Mutating a minibinder against a bacterial HIT domain-containing protein

The target was a bacterial HIT domain-containing protein.

Target sequence: MVQLGFATPLSKILPVKKVYEDAKVLAFYHPKPFWEIHIVIVPKMKISVLDTAREEDFAIMGHICRVASEIVRKLKLDSKGYRLVTNGGKYQKVKYLHFHLGAGKQIQIDEGSSRHSIPDH

Starting binder sequence: EEEEEEEEEEEVKEMAKELKKFLDALLDLLNEYGKVSKYVDILVKLYLVEDFENFTREDLIEIFKILDRIRKESGISYEEVEEEIEEEEQ

Every structure and every verdict on binding here came from prediction, not measurement.

The first design made the mutation R69E in the binder's third helix, where R69 had no steady contact with the target. The R69E variant was predicted to bind on par with the running best, still the starting sequence, and was not kept. E69 only grazed target V2, while contacts elsewhere were rearranged. Reversing a charge so far out on the rim apparently mattered little.

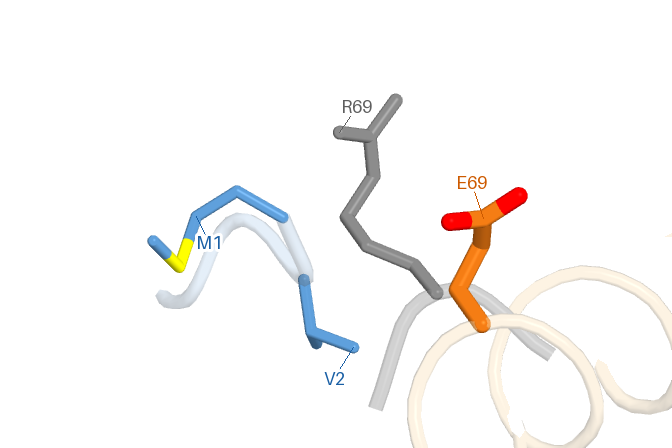
R69E is shown near target M1 and V2, with the old side chain gray, the new one orange and target residues blue. Here and below, any dashes link polar atoms that lie close in one sampled model; the text counts only contacts that most of the models share.

D59W, in the same helix, replaced an aspartate that lay against target K12 and formed a salt bridge with it. In this variant, the binder's modelled hold on the target was weaker. The tryptophan rested on target P9 and K12, and the binder shifted position. A large neutral ring probably could not make up for the lost acidic group.

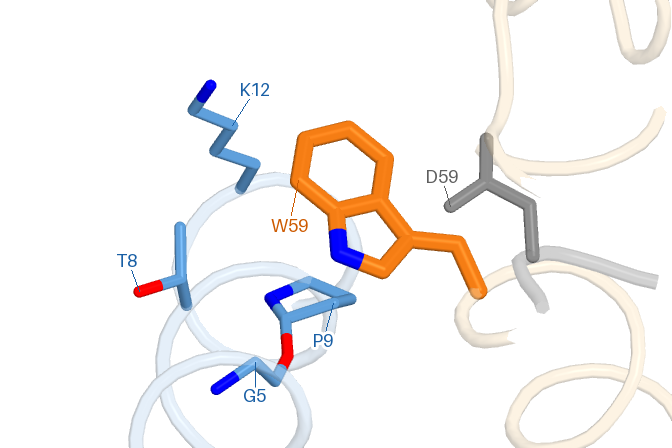
D59W is shown with target G5, T8, P9 and K12.

Y47V changed a tyrosine in the second helix that leaned on target V94. With Y47V, predicted binding came out weaker than for the running best. Valine still reached V94, but the binder moved and its D28 no longer packed against target K46. The smaller side chain may have filled the space less well, and its branching close to the backbone is also less suited to a helix.

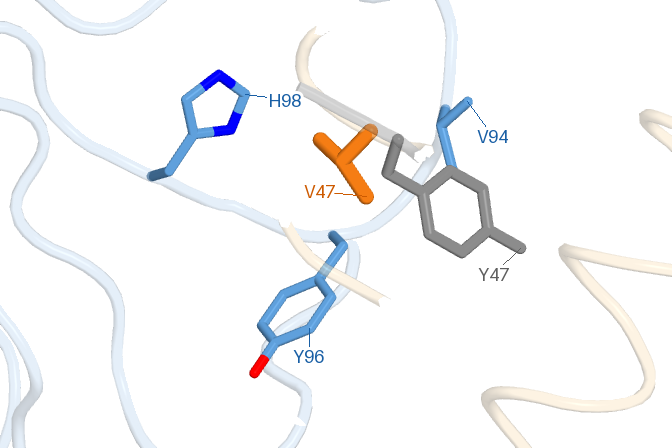
Y47V is shown with target V94, Y96 and H98.

V36A fell in the loop between the first two helices, where the valine nestled against target K44 and M45. What V36A did, in the prediction, was sharply reduce binding. Alanine hardly reached K44, the binder shifted, and the backbone hydrogen bond between binder S37 and target K44 disappeared. A lone methyl group was probably too little to seat this loop on the target.

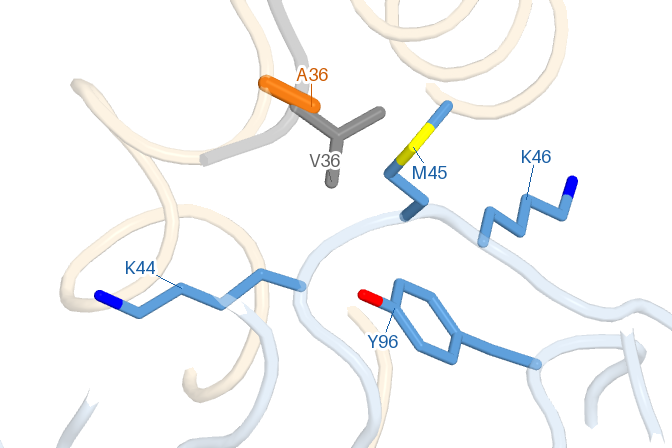
V36A is shown with target K44, M45, K46 and Y96.

E62R altered a third-helix glutamate that only brushed target P9. Engineered into the running best, the mutation was predicted to loosen binding. Arginine skimmed target G5, F6, T8 and L10 without settling on any. The binder moved, losing packing of its D28, V40 and D59 on target K46, L26 and K12, respectively. A positive charge may have been unwelcome on the helix facing K12.

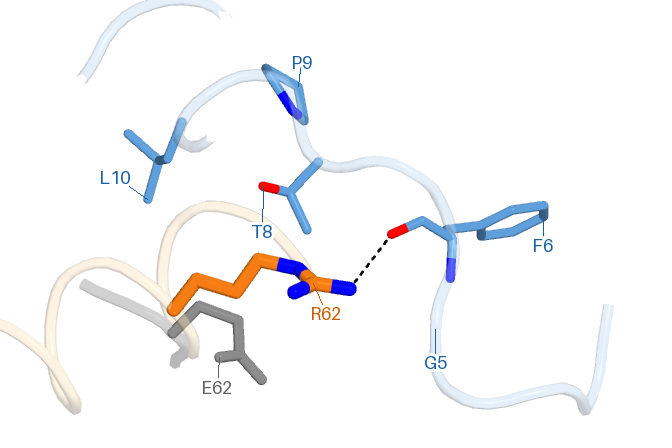
E62R is shown with target G5, F6, T8, P9 and L10.

D28T, in the first helix, replaced an aspartate that packed against target K46 and paired with its charge. Carrying D28T, the binder was expected to be no different in strength from the running best, so the mutation was left behind. Threonine made a hydrogen bond to K46, suggesting that a neutral polar partner could stand in for this salt bridge.

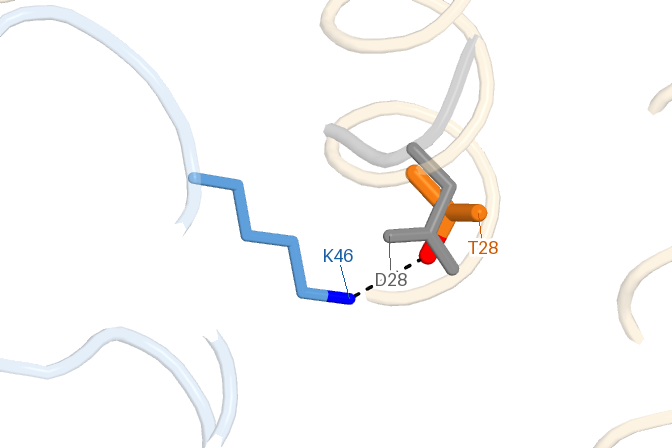
D28T is shown with target K46.

D51Q lay in the loop after the second helix, where D51 had no lasting target contact. The D51Q variant was predicted to show much weaker binding than the running best. Glutamine found no partner either, but the binder shifted and its D59 lost both packing and the salt bridge with target K12. Contacts at position 51 did not explain the drop. Aspartate often shapes turns by bonding to nearby backbone, and might have done so here.

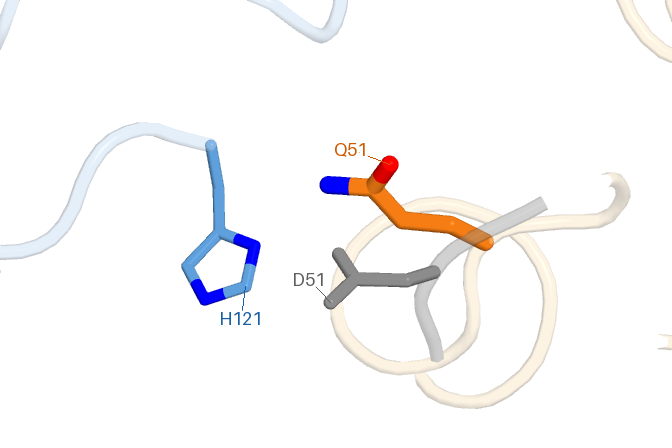
D51Q is shown with target H121.

V36I added a carbon to the loop valine that sat on target K44 and M45. In this variant, the computed hold on the target was weaker. Isoleucine touched target M45 and Y96 instead, and the backbone hydrogen bond from binder S37 to target K44 was lost. Extra bulk on a side chain that branches right beside the backbone perhaps fitted this loop awkwardly.

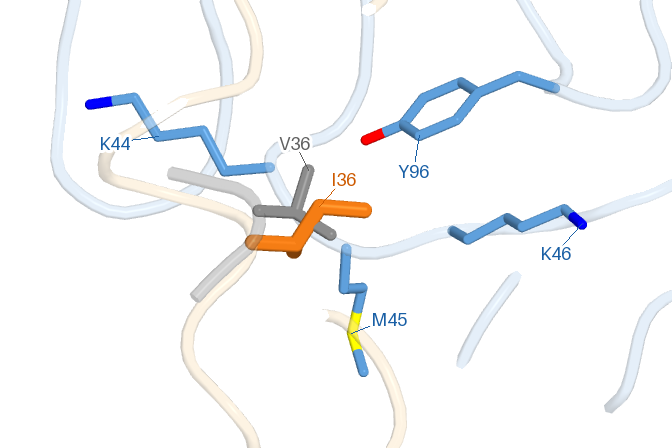
V36I is shown with target K44, M45, K46 and Y96.

D41E lengthened a second-helix aspartate that formed a salt bridge with target K18 but also sat near the like charge of target E21. With D41E, predicted binding came out stronger, and this design became the running best. Glutamate kept the K18 bridge, added a hydrogen bond to the backbone of target V16, and packed against target P15, L26 and F28. The extra methylene probably let the acid reach better partners while easing the repulsion from E21. The binder also settled differently, with its V36 leaving target K44 and M45 for Y96.

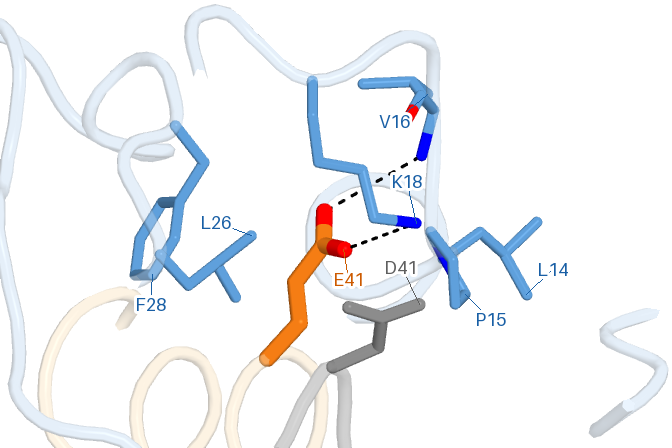
D41E is shown with target L14, P15, V16, K18, L26 and F28.

S37P was made on this new background, in which the loop serine rested against target K44. Its effect in the model was to reduce binding. Proline still touched K44, and binder V40 gained contact with target L26, but binder V49 lost target K12. These exchanges gave no clear explanation. Proline's rigid ring and missing backbone NH may have restricted the loop.

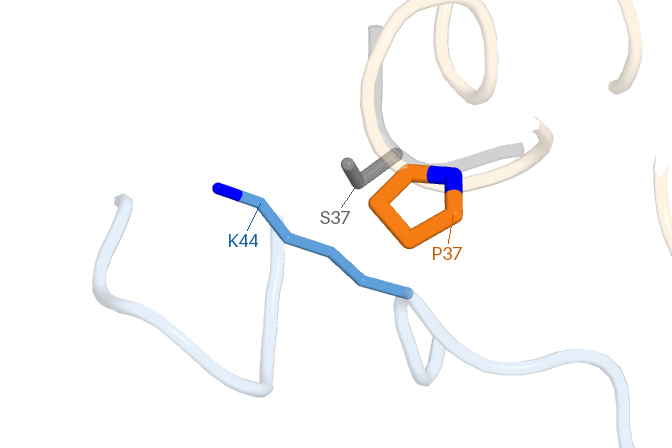
S37P is shown with target K44.

D59Q returned to the third helix, where D59 now packed against target L10. Introduced into the running best, it was predicted to loosen binding greatly. Glutamine touched target P9 instead. The loop around binder V36 regained its original contacts with target K44 and M45, while binder V36 and V40 left target Y96 and binder E41 left target P15. Like tryptophan, glutamine is larger than aspartate and uncharged, so a short acid seemed to suit this position even without a salt bridge.

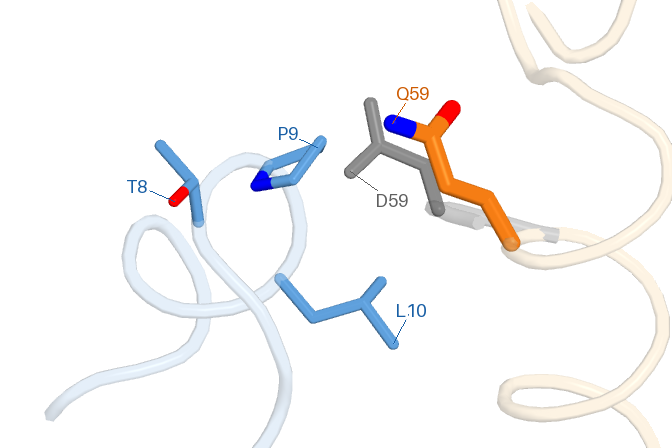
D59Q is shown with target T8, P9 and L10.

L48M changed a second-helix leucine that was tucked among target F28, H30, P31, V40, H98 and H121. Carrying L48M, the design was expected to be a far weaker binder than the running best. Methionine retained only H98. The binder shifted, and its E41 lost target P15, L26 and the hydrogen bond to V16. Although both side chains are hydrophobic, leucine's compact fork probably filled this pocket better than a slender, flexible chain.

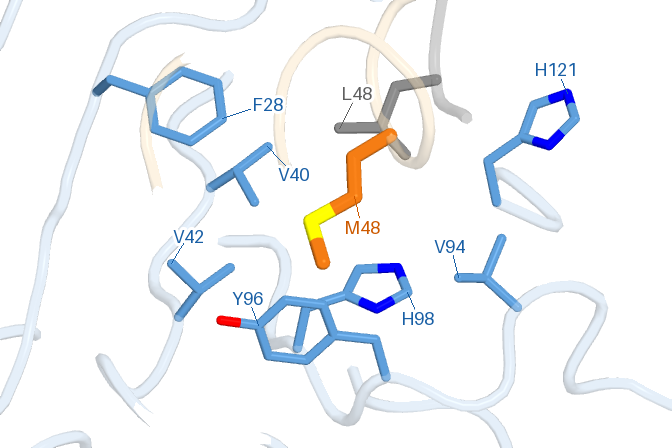
L48M is shown with target F28, V40, V42, V94, Y96, H98 and H121.

I63Y replaced a third-helix isoleucine lying against target L10. The I63Y variant was predicted to bind more weakly than the running best. Tyrosine met target I13 instead, and the binder moved. Much as with D59Q, the first loop returned to target K44 and M45, while contacts with target Y96 and P15 were lost. The ring was probably too bulky for the space beside L10.

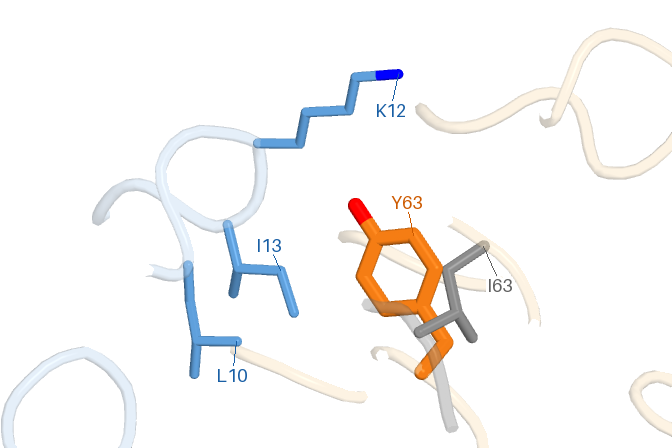
I63Y is shown with target L10, K12 and I13.

S77T sat in the loop after the third helix, where the serine made no steady target contact. In this variant, the predicted hold on the target was essentially unchanged, and the running best stayed as it was. Threonine also remained clear of the target, although binder V36 lost touch with target Y96. A conservative swap away from the interface presumably had little to act on.

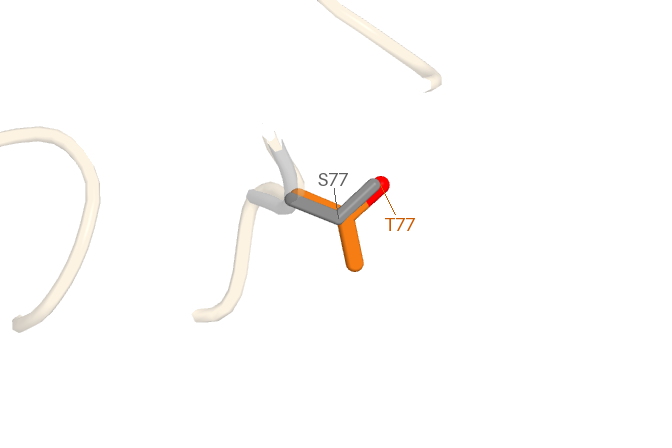
S77T is shown, with no target residue near enough to draw.

D51L replaced the loop aspartate, which in the running best formed a hydrogen bond with target H121. With D51L, computed binding came out far weaker. Leucine packed against target F28, H30, P31 and V40, the patch that binder L48 occupied in the running best. The binder shifted, and its E41 lost target P15, V16 and F28. The new leucine may have competed for that pocket, but since glutamine also fared badly, losing the aspartate itself was the simpler explanation.

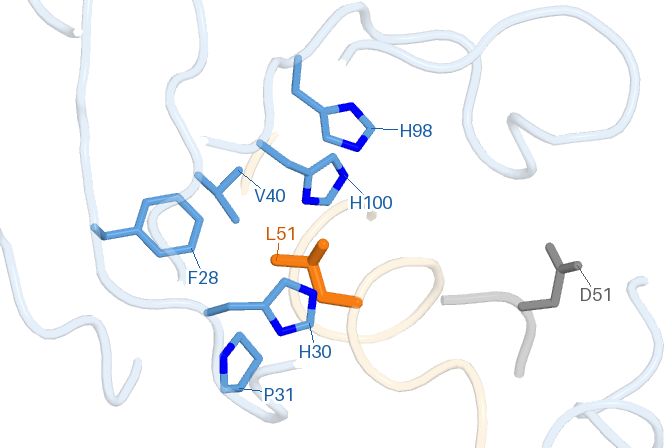
D51L is shown, with the old binder laid onto the new pose, beside target F28, H30, P31, V40, H98 and H100.

E41W replaced the glutamate that packed on target P15, L26 and F28, bonded to the backbone of V16 and paired with K18. Its predicted effect was to reduce binding severely. Tryptophan merely rested on V16, and binder I42 and V44 lost target P15 and F28, respectively. Despite the hydrophobic surroundings, this site seemed to need a slim side chain with an acidic tip.

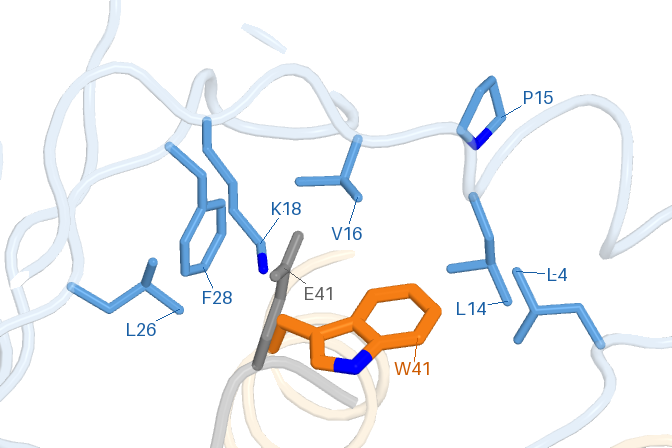
E41W is shown with target L4, L14, P15, V16, K18, L26 and F28.

V36L revisited the first loop, where the valine now packed against target Y96. Built into the running best, the mutation was predicted to tighten binding, and it was carried forward with D41E. Leucine also packed on Y96, while binder V40 moved from target Y96 to K44. Leucine branches farther from the backbone than valine or isoleucine, so it may have reached the ring with less crowding of the loop. Isoleucine had been tried only before D41E, however, so that comparison was indirect.

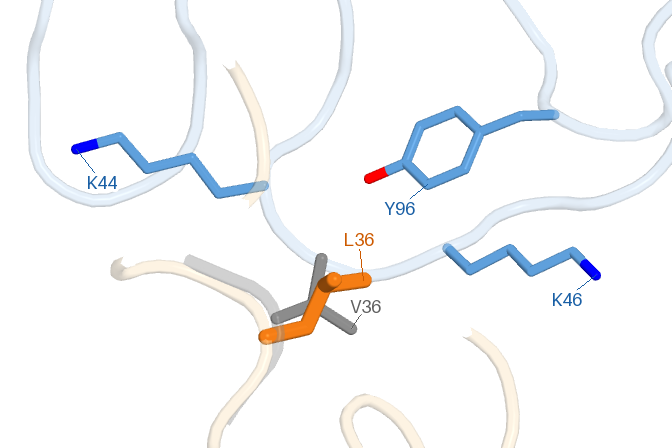
V36L is shown with target K44, K46 and Y96.

I42V shortened a second-helix isoleucine that touched target I13. Carrying I42V, the binder was expected to bind about as well as the running best, and the mutation was not kept. Valine contacted target P15 instead, and binder F55 gained contact with target L10. Either hydrophobic side chain appeared adequate here.

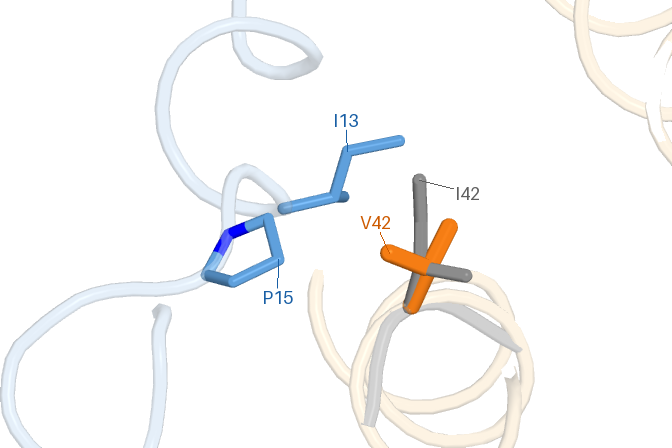
I42V is shown with target I13 and P15.

The best design overall carried D41E and V36L. It was predicted to bind far better than the starting design, with a confidently modelled interface.

Final binder sequence: EEEEEEEEEEEVKEMAKELKKFLDALLDLLNEYGKLSKYVEILVKLYLVEDFENFTREDLIEIFKILDRIRKESGISYEEVEEEIEEEEQ

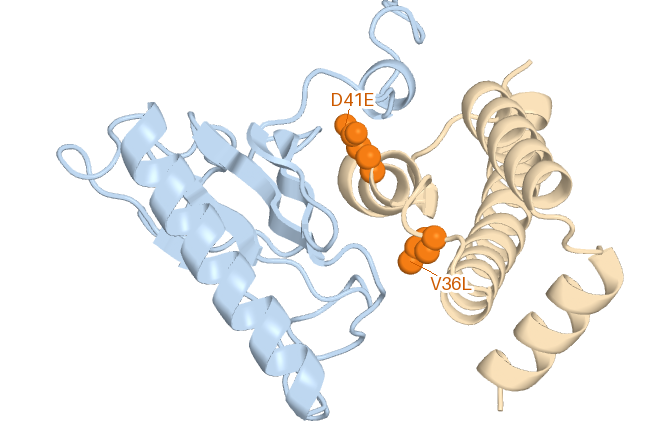
The whole final complex is shown with the target pale blue, the binder pale orange and the side chains that differ from the start as orange spheres.

Against this target, the predictions favored an interface centered on the binder's second helix. Position 41 did best as glutamate, long enough to pack on target P15, L26 and F28 while reaching K18 and the backbone of V16. Position 48 favored leucine in the pocket around target F28, H30 and P31, and position 47 favored tyrosine over valine beside target V94. Flanking this helix, the predictions favored leucine at 36 against target Y96, serine over proline at 37, aspartate at 51 and 59, glutamate over arginine at 62, and isoleucine over tyrosine at 63 beside target L10. Binder positions 28, 42, 69 and 77 each tolerated the substitution tried.

The predictions argued against removing the acids at binder positions 41, 51 and 59, shrinking 36 or 47, swapping L48 for a more flexible chain, and forcing large rings into 41, 59 or 63. Both predicted gains came from adding a single carbon while preserving the side chain's chemistry, though V36I showed that the shape of the addition probably mattered too.